# Substitutions in a minibinder against a DUF86 domain-containing protein

The target is a DUF86 domain-containing protein from Actinomycetes, and the sequence shown may be one domain of it. The binding site spans several helices and an adjoining loop, combining hydrophobic side chains with charged ones. All structures and binding outcomes described here are computed predictions, not laboratory measurements.

Target sequence: MNQAGDSNQVQRTLKDILDFADEVDQYVIALGESNFHEHRPTEYVAEALLHRIGEAISRLPEDFTAAHPEVSWQKMKSMRNVVAHEYGFIDYHIVWRALSTKLPEDVAAIERILRHGDLSTPASP

Starting minibinder, 73 residues: SIYIIVMFWVDASILLEEYPFDELIQILKDGRDQFRRLARETGSKDKKKEFKILAKLAQEKIKEVRELHRKAQ

Folding the sequences together gives this model.
Amino acid sequence: MNQAGDSNQVQRTLKDILDFADEVDQYVIALGESNFHEHRPTEYVAEALLHRIGEAISRLPEDFTAAHPEVSWQKMKSMRNVVAHEYGFIDYHIVWRALSTKLPEDVAAIERILRHGDLSTPASP
Amino acid sequence: SIYIIVMFWVDASILLEEYPFDELIQILKDGRDQFRRLARETGSKDKKKEFKILAKLAQEKIKEVRELHRKAQ
């Protein structure tokens, strides 16, 4: 964790999150809301991508995520539990609203972090 | 009740389009109370921390929903 490669690991992890979010946009959002509610495979794709995003966030150092409260790290990570545990009723209308409104906001914040190079952690080589 | 986790990510204004105020508050309270109970009962430090976070997020959403509803009155 506190190795010479920590900034590189954070950068790779952020890029992974952006790649998964781009796939949500391409394979879920771009196909439209009606398709999402009427086509079970699209819901499965969204669930798989949310799980991957949550797993990627879990790899980020706590010091890093605490330094960037502009991203909804914990809320996105918690979606992993939703899609993995099948806790009764899931309101896919609310899932659509999260993917179409909040995910783009968090993506933009992550892109800003990468552009400004704010990848350092307190644990340097 | 645990299904409410997605509601933490979405703005209160959107939730109130999908649920009446009284129903939404009750759903969030039930989930918060369940996470608080799970936090007390678990022997795992990691699970306890996770459930406390989820209970806090539910409480924050309750406050957000109440404040938005009050301003709309």

Each round makes substitutions in the best design so far and is compared with that design.

## 1. p.Asp11Gln/p.Glu18Arg

With p.Asp11Gln/p.Glu18Arg, the variant is expected to bind about as well as the starting design, which is retained. Binder loop position 11 gives up its salt bridge to target Lys102. In binder helix 2, Arg18 trades the glutamate's salt bridge with target Arg97 for one with Asp91 and also reaches His93, so gains and losses may cancel.

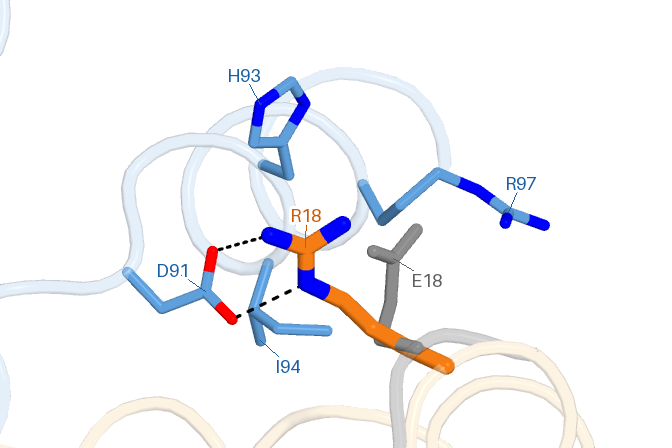
Close-up of p.Glu18Arg, with the old side chain gray, the new one orange, and target Asp91, His93, Ile94 and Arg97 blue. The close-ups each come from a single predicted structure, whose polar contacts are dashed; the description keeps to bonds found in a majority of the models.

## 2. p.Leu15Phe/p.Glu18Asp

The p.Leu15Phe/p.Glu18Asp variant is expected to be a weaker binder and is dropped. In binder helix 2, Phe15 meets target Ile94 as leucine did, but Asp18 loses hold of target Ile94 and Arg97. The salt bridge from binder Glu17 to Arg97 also disappears. Aspartate may be too short here, although its effect is not isolated.

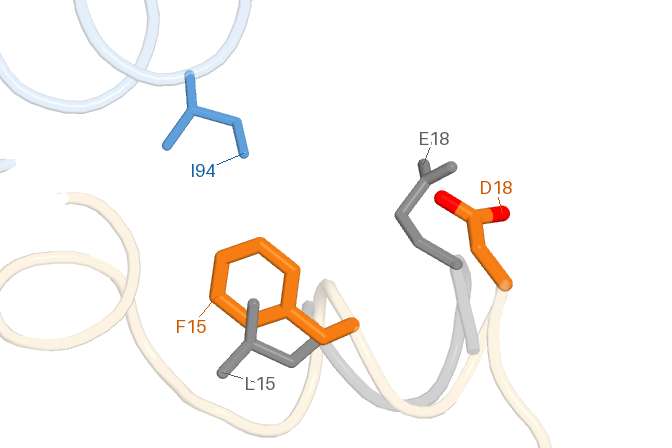
Substitutions p.Leu15Phe/p.Glu18Asp near target Ile94, with the old binder overlaid on the new pose.

## 3. p.Asp11His/p.Glu50Asp

Combining p.Asp11His/p.Glu50Asp is expected to give a weaker binder. Binder His11 rests against target Lys102 without the former salt bridge and hydrogen-bonds to Glu105. In binder helix 4, the shorter Asp50 loses the hydrogen bond to target Asn81. Either loss could contribute, and neither substitution is kept.

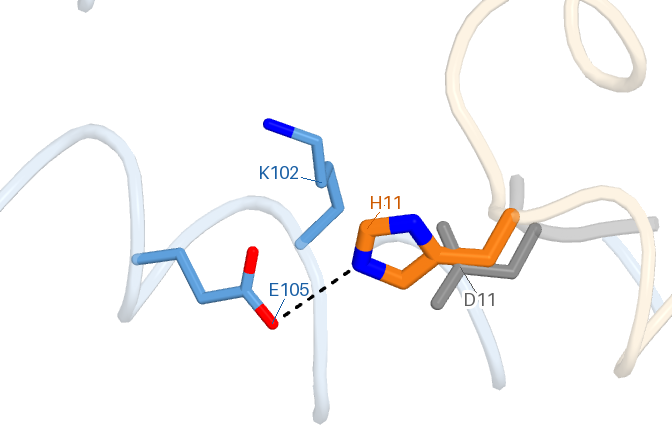
Substitution p.Asp11His with target Lys102 and Glu105.

## 4. p.Trp9Met/p.Ile14Gln

For p.Trp9Met/p.Ile14Gln, expected binding is essentially unchanged, and the starting design stays. In binder helix 1, Met9 retains tryptophan's contacts with target Lys75, Met76, Met79 and Lys102 but loses others, including the Asp106 hydrogen bond. Binder Gln14 still lies against target Arg97. New backbone hydrogen bonds between the binder's N-terminus and target Phe89 may compensate.

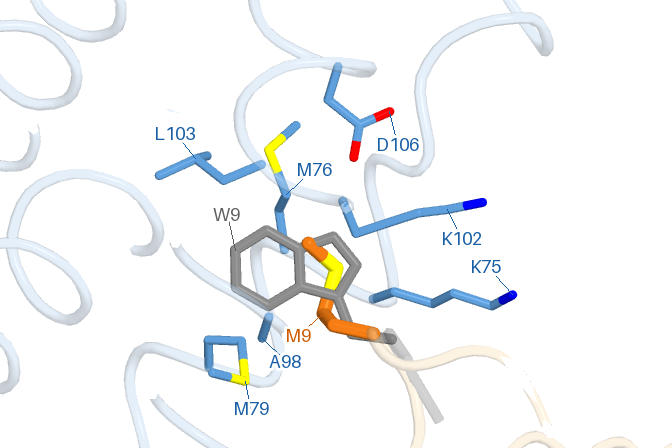
Substitution p.Trp9Met among target Lys75, Met76, Met79, Lys102 and Asp106.

## 5. p.Val6Ala/p.Glu18Phe

The p.Val6Ala/p.Glu18Phe variant is expected to be a stronger binder and becomes the best design so far. In binder helix 1, Ala6 keeps target Met79 but no longer reaches Ile94 or Val95. Binder Phe18 gives up a salt bridge and lies against target His93, Ile94 and Arg97. An aromatic ring plausibly suits their nonpolar surfaces, but neither substitution can be credited alone.

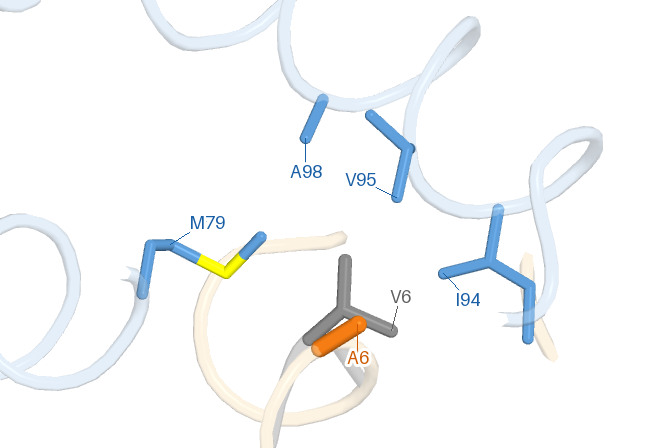
Substitution p.Val6Ala with target Met79, Ile94, Val95 and Ala98.

## 6. p.Leu54Tyr

Expected binding stays about level with p.Leu54Tyr, which is not adopted. In binder helix 4, leucine only grazes target Ser78 and Tyr87, whereas tyrosine settles against Ser78 and hydrogen-bonds to Asn81. The new bond may do little more than replace one to water.

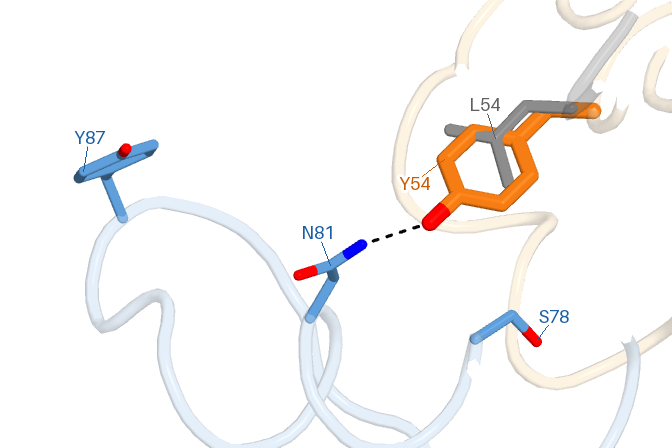
Substitution p.Leu54Tyr near target Ser78, Asn81 and Tyr87.

## 7. p.Ala6Arg

With p.Ala6Arg, the design is expected to be a much weaker binder, so alanine stays. Beyond target Met79, arginine reaches Val82 and Val95 and forms a salt bridge with Asp91. However, binder Lys47 and Phe51 lose target Glu86 and Tyr87, respectively. A long, charged side chain probably fits this hydrophobic patch poorly.

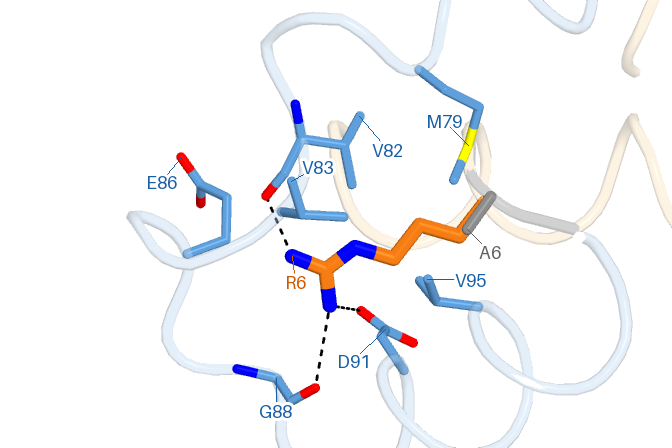
Substitution p.Ala6Arg among target Met79, Val82, Asp91 and Val95.

## 8. p.Ile14Lys

The p.Ile14Lys variant is expected to be a weaker binder and is set aside. In binder helix 2, isoleucine touches target Arg97 and Thr101, while lysine keeps only Arg97 and brings like charges together. Binder Met7 and Val10 also lose target Ile94, and binder Lys49 loses its salt bridge to target Glu62. These wider changes may matter alongside any repulsion.

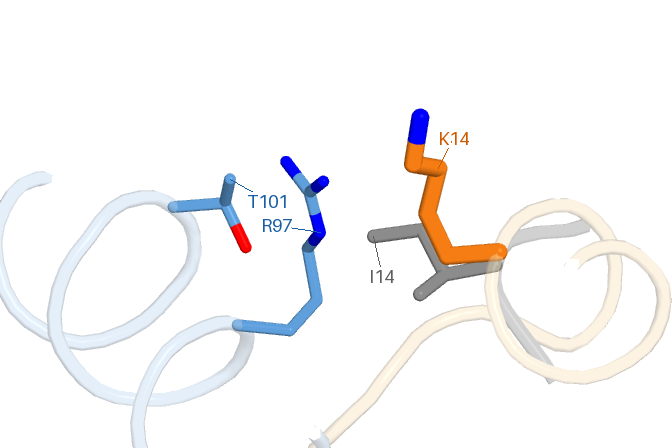
Substitution p.Ile14Lys with target Arg97 and Thr101.

## 9. p.Ala6Pro/p.Phe8Leu

Combining p.Ala6Pro/p.Phe8Leu is expected to give a stronger binder, and both substitutions are carried forward. Binder Pro6 adds target Ile94 and Val95 to the Met79 contact, while binder position 8 only brushes target Lys75 before and after. Proline is compact and often tolerated near a helix's start, which may explain the gain, though Leu8 could contribute.

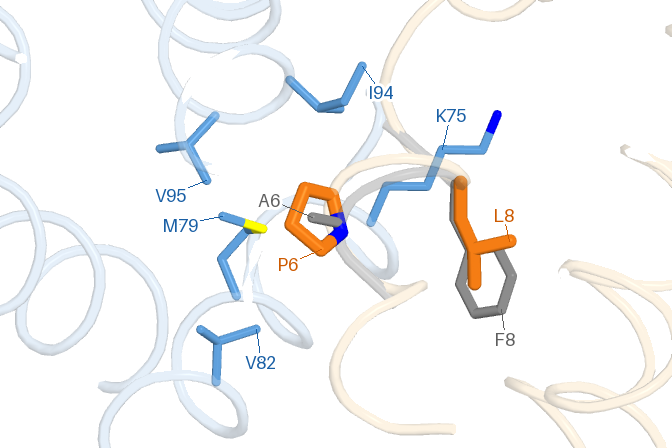
Substitutions p.Ala6Pro/p.Phe8Leu with target Lys75, Met79, Ile94 and Val95.

## 10. p.Ile2Ser/p.Phe18Trp

After p.Ile2Ser/p.Phe18Trp, a weaker binder is expected, and the pair is discarded. In the binder's N-terminal loop, Ser2 loses isoleucine's contact with target Tyr87. Binder Trp18 retains target His93 and Ile94 but not Arg97. Lost hydrophobic contact, an oversized ring or both could be responsible.

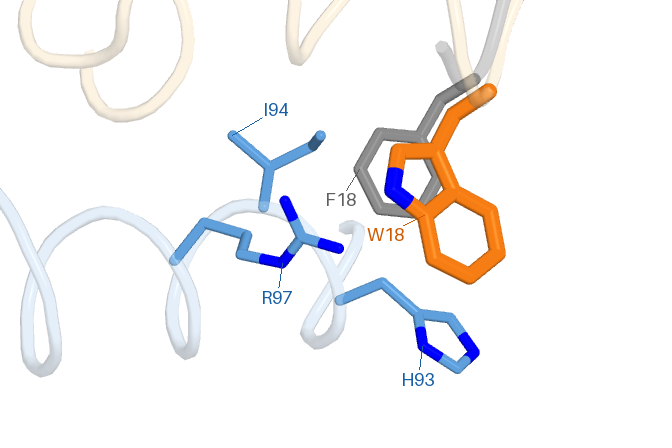
Substitution p.Phe18Trp beside target His93, Ile94 and Arg97.

## 11. p.Pro6Met

The p.Pro6Met variant is expected to be a much weaker binder, so proline remains. Methionine keeps target Met79, Ile94 and Val95 and adds Ala98, while binder Val10 loses target Arg97. These contacts do not explain so large a drop. Taken with round 7, the result suggests that long side chains are poorly accommodated here even when uncharged.

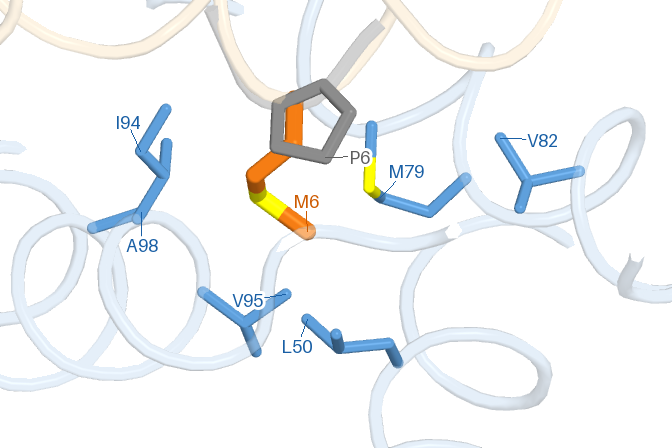
Substitution p.Pro6Met among target Met79, Ile94, Val95 and Ala98.

## 12. p.Ile14Tyr/p.Lys47Ser

With p.Ile14Tyr/p.Lys47Ser, the design is expected to be a weaker binder and is not kept. Binder Tyr14 touches target Ile94 as well as Arg97, but the salt bridge from binder Glu17 to Arg97 is lost, perhaps through crowding. Binder position 47, in helix 4, has no lasting target contact either way, although an indirect effect remains possible.

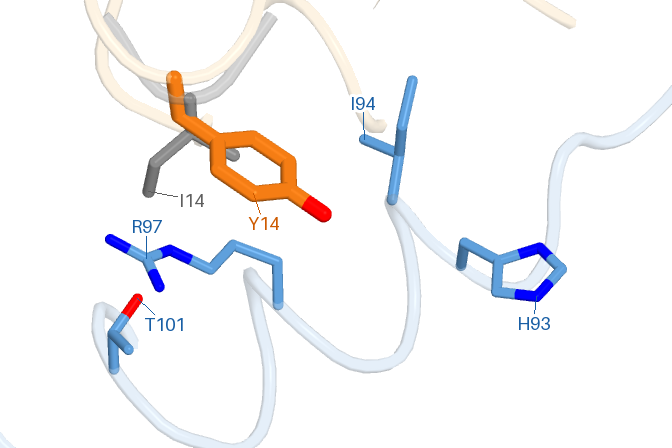
Substitution p.Ile14Tyr near target His93, Ile94, Arg97 and Thr101.

## 13. p.Tyr3Asn

Introducing p.Tyr3Asn is expected to yield a stronger binder, which becomes the best design so far. In the binder's N-terminal loop, tyrosine leans on target Phe89 and Ile90. Asparagine instead lies along target Tyr87, Gly88 and Ile90, and its backbone hydrogen-bonds to that of Phe89, as does the backbone of binder Ser1. Binder Ile5 and Phe35 also gain target Tyr87. The small polar residue probably lets the two loops pair closely.

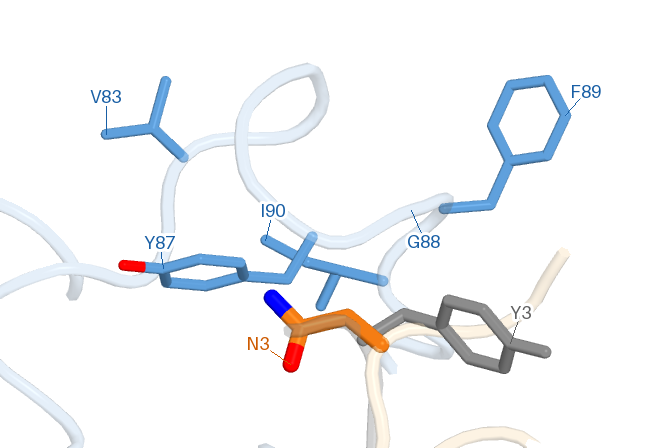
Substitution p.Tyr3Asn with target Tyr87, Gly88, Phe89 and Ile90.

## 14. p.Leu8Ala/p.Lys49Arg

The p.Leu8Ala/p.Lys49Arg variant is expected to be a weaker binder and is dropped. Binder Ala8 gains a backbone hydrogen bond to target Lys75, which leucine only skims. In binder helix 4, Arg49 loses the salt bridge to target Glu62 despite keeping its charge. Binder Ser1 also releases target Phe89, and the cause cannot be assigned to either substitution.

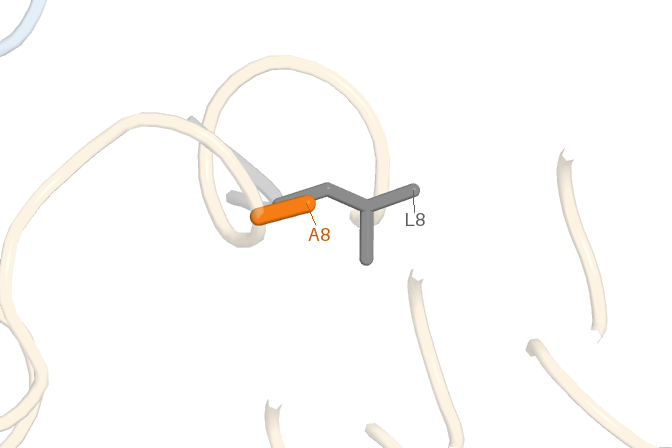
Substitution p.Leu8Ala, with no target residue near enough to draw.

## 15. p.Asp11Ile/p.Glu17Trp

For p.Asp11Ile/p.Glu17Trp, a much weaker binder is expected, and neither substitution is retained. Binder Asp11 and Glu17 form salt bridges with target Lys102 and Arg97, respectively, which hydrophobic replacements cannot do. Removing both may be costly, but the variant cannot be placed reliably on the target, so its contacts are unknown.

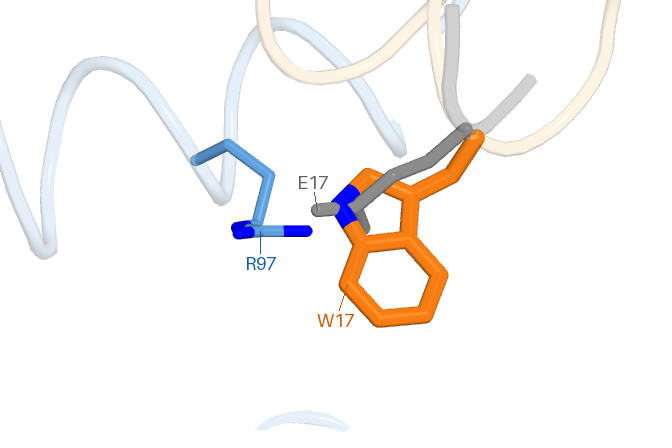
Substitution p.Glu17Trp near target Arg97, with the variant overlaid on the earlier design's pose.

## 16. p.Val10Arg

With p.Val10Arg, the design is expected to be a much weaker binder, so valine stays. In the loop after binder helix 1, valine nestles against target Ile94, Arg97 and Ala98. Arginine leaves Ile94 and Ala98, lying against target Arg97 and Lys102 and hydrogen-bonding to Thr101. That bond probably cannot offset lost hydrophobic contact and added charge among basic residues.

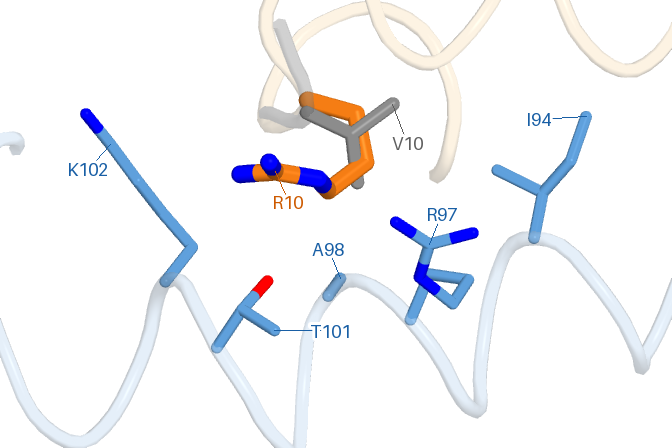
Substitution p.Val10Arg among target Ile94, Arg97, Ala98, Thr101 and Lys102.

## 17. p.Ile14Lys

In the current background, p.Ile14Lys is expected to give a comparable binder and is not adopted. Lysine again takes isoleucine's place against the like-charged target Arg97. The losses of round 8 do not recur, and binder Tyr19 and Glu50 gain target Ile94 and Asn81, respectively. The cost of lysine therefore seems to depend on the surrounding design.

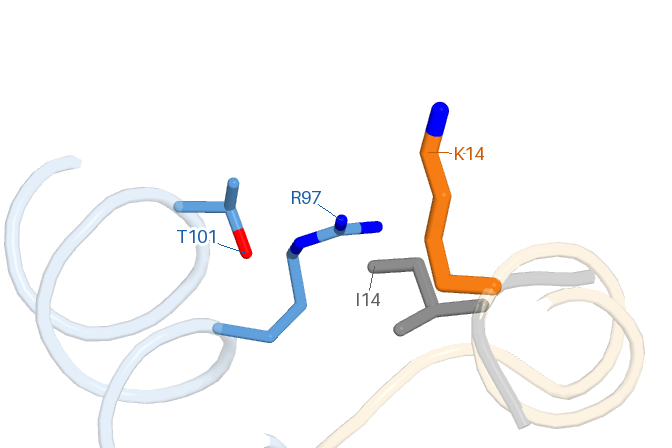
Substitution p.Ile14Lys beside target Arg97 and Thr101.

## 18. p.Asn3Ile

The p.Asn3Ile variant is expected to be a weaker binder, and asparagine is retained. Isoleucine touches target Phe89, but the backbone pairing disappears, and binder Ile5 and Phe35 lose target Tyr87. This largely reverses round 13, suggesting that loop geometry matters more here than hydrophobicity.

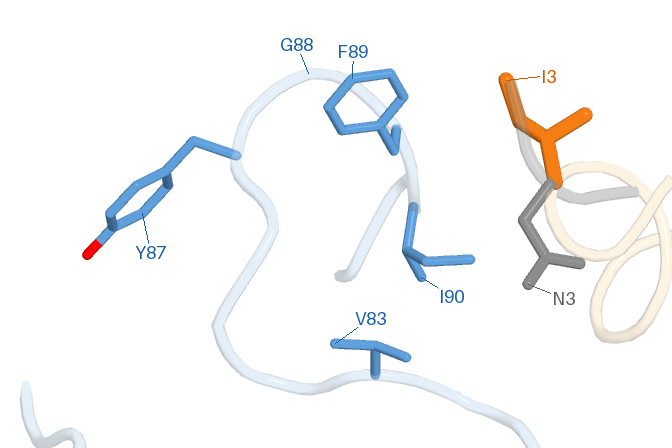
Substitution p.Asn3Ile with target Tyr87, Gly88, Phe89 and Ile90.

## Final design and target preferences

The best design overall comes from round 13 and carries p.Tyr3Asn/p.Val6Pro/p.Phe8Leu/p.Glu18Phe. It is expected to be a much stronger binder than the starting design, and its interface is predicted with confidence.

Final sequence: SINIIPMLWVDASILLEFYPFDELIQILKDGRDQFRRLARETGSKDKKKEFKILAKLAQEKIKEVRELHRKAQ

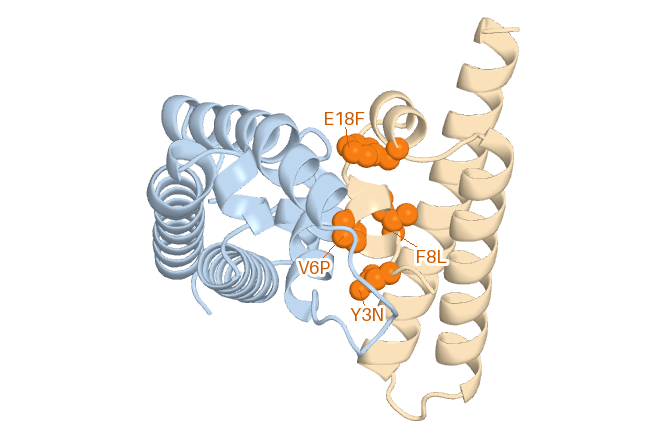
The whole final complex, with the target pale blue, the binder pale orange and side chains that differ from the start as orange spheres.

The predictions favor a hydrophobic center, with compact binder Pro6 and Val10 covering target Met79, Ile94, Val95 and Ala98. Binder Trp9 makes broad contact nearby, although methionine is tolerated there in one paired variant. At binder position 18, phenylalanine is the favored partner for target His93, Ile94 and Arg97, with the caveat that every substitution there comes paired with another. At binder position 3, asparagine is preferred over tyrosine or isoleucine, apparently because it permits backbone pairing with target Phe89.

Around this center, the predictions favor complementary charges: binder Asp11, Glu17 and Lys49 face target Lys102, Arg97 and Glu62, respectively, though no salt bridge is shown to be individually essential. They argue most strongly against long side chains at binder position 6, arginine at position 10, and hydrophobic replacement of Asp11 and Glu17 together.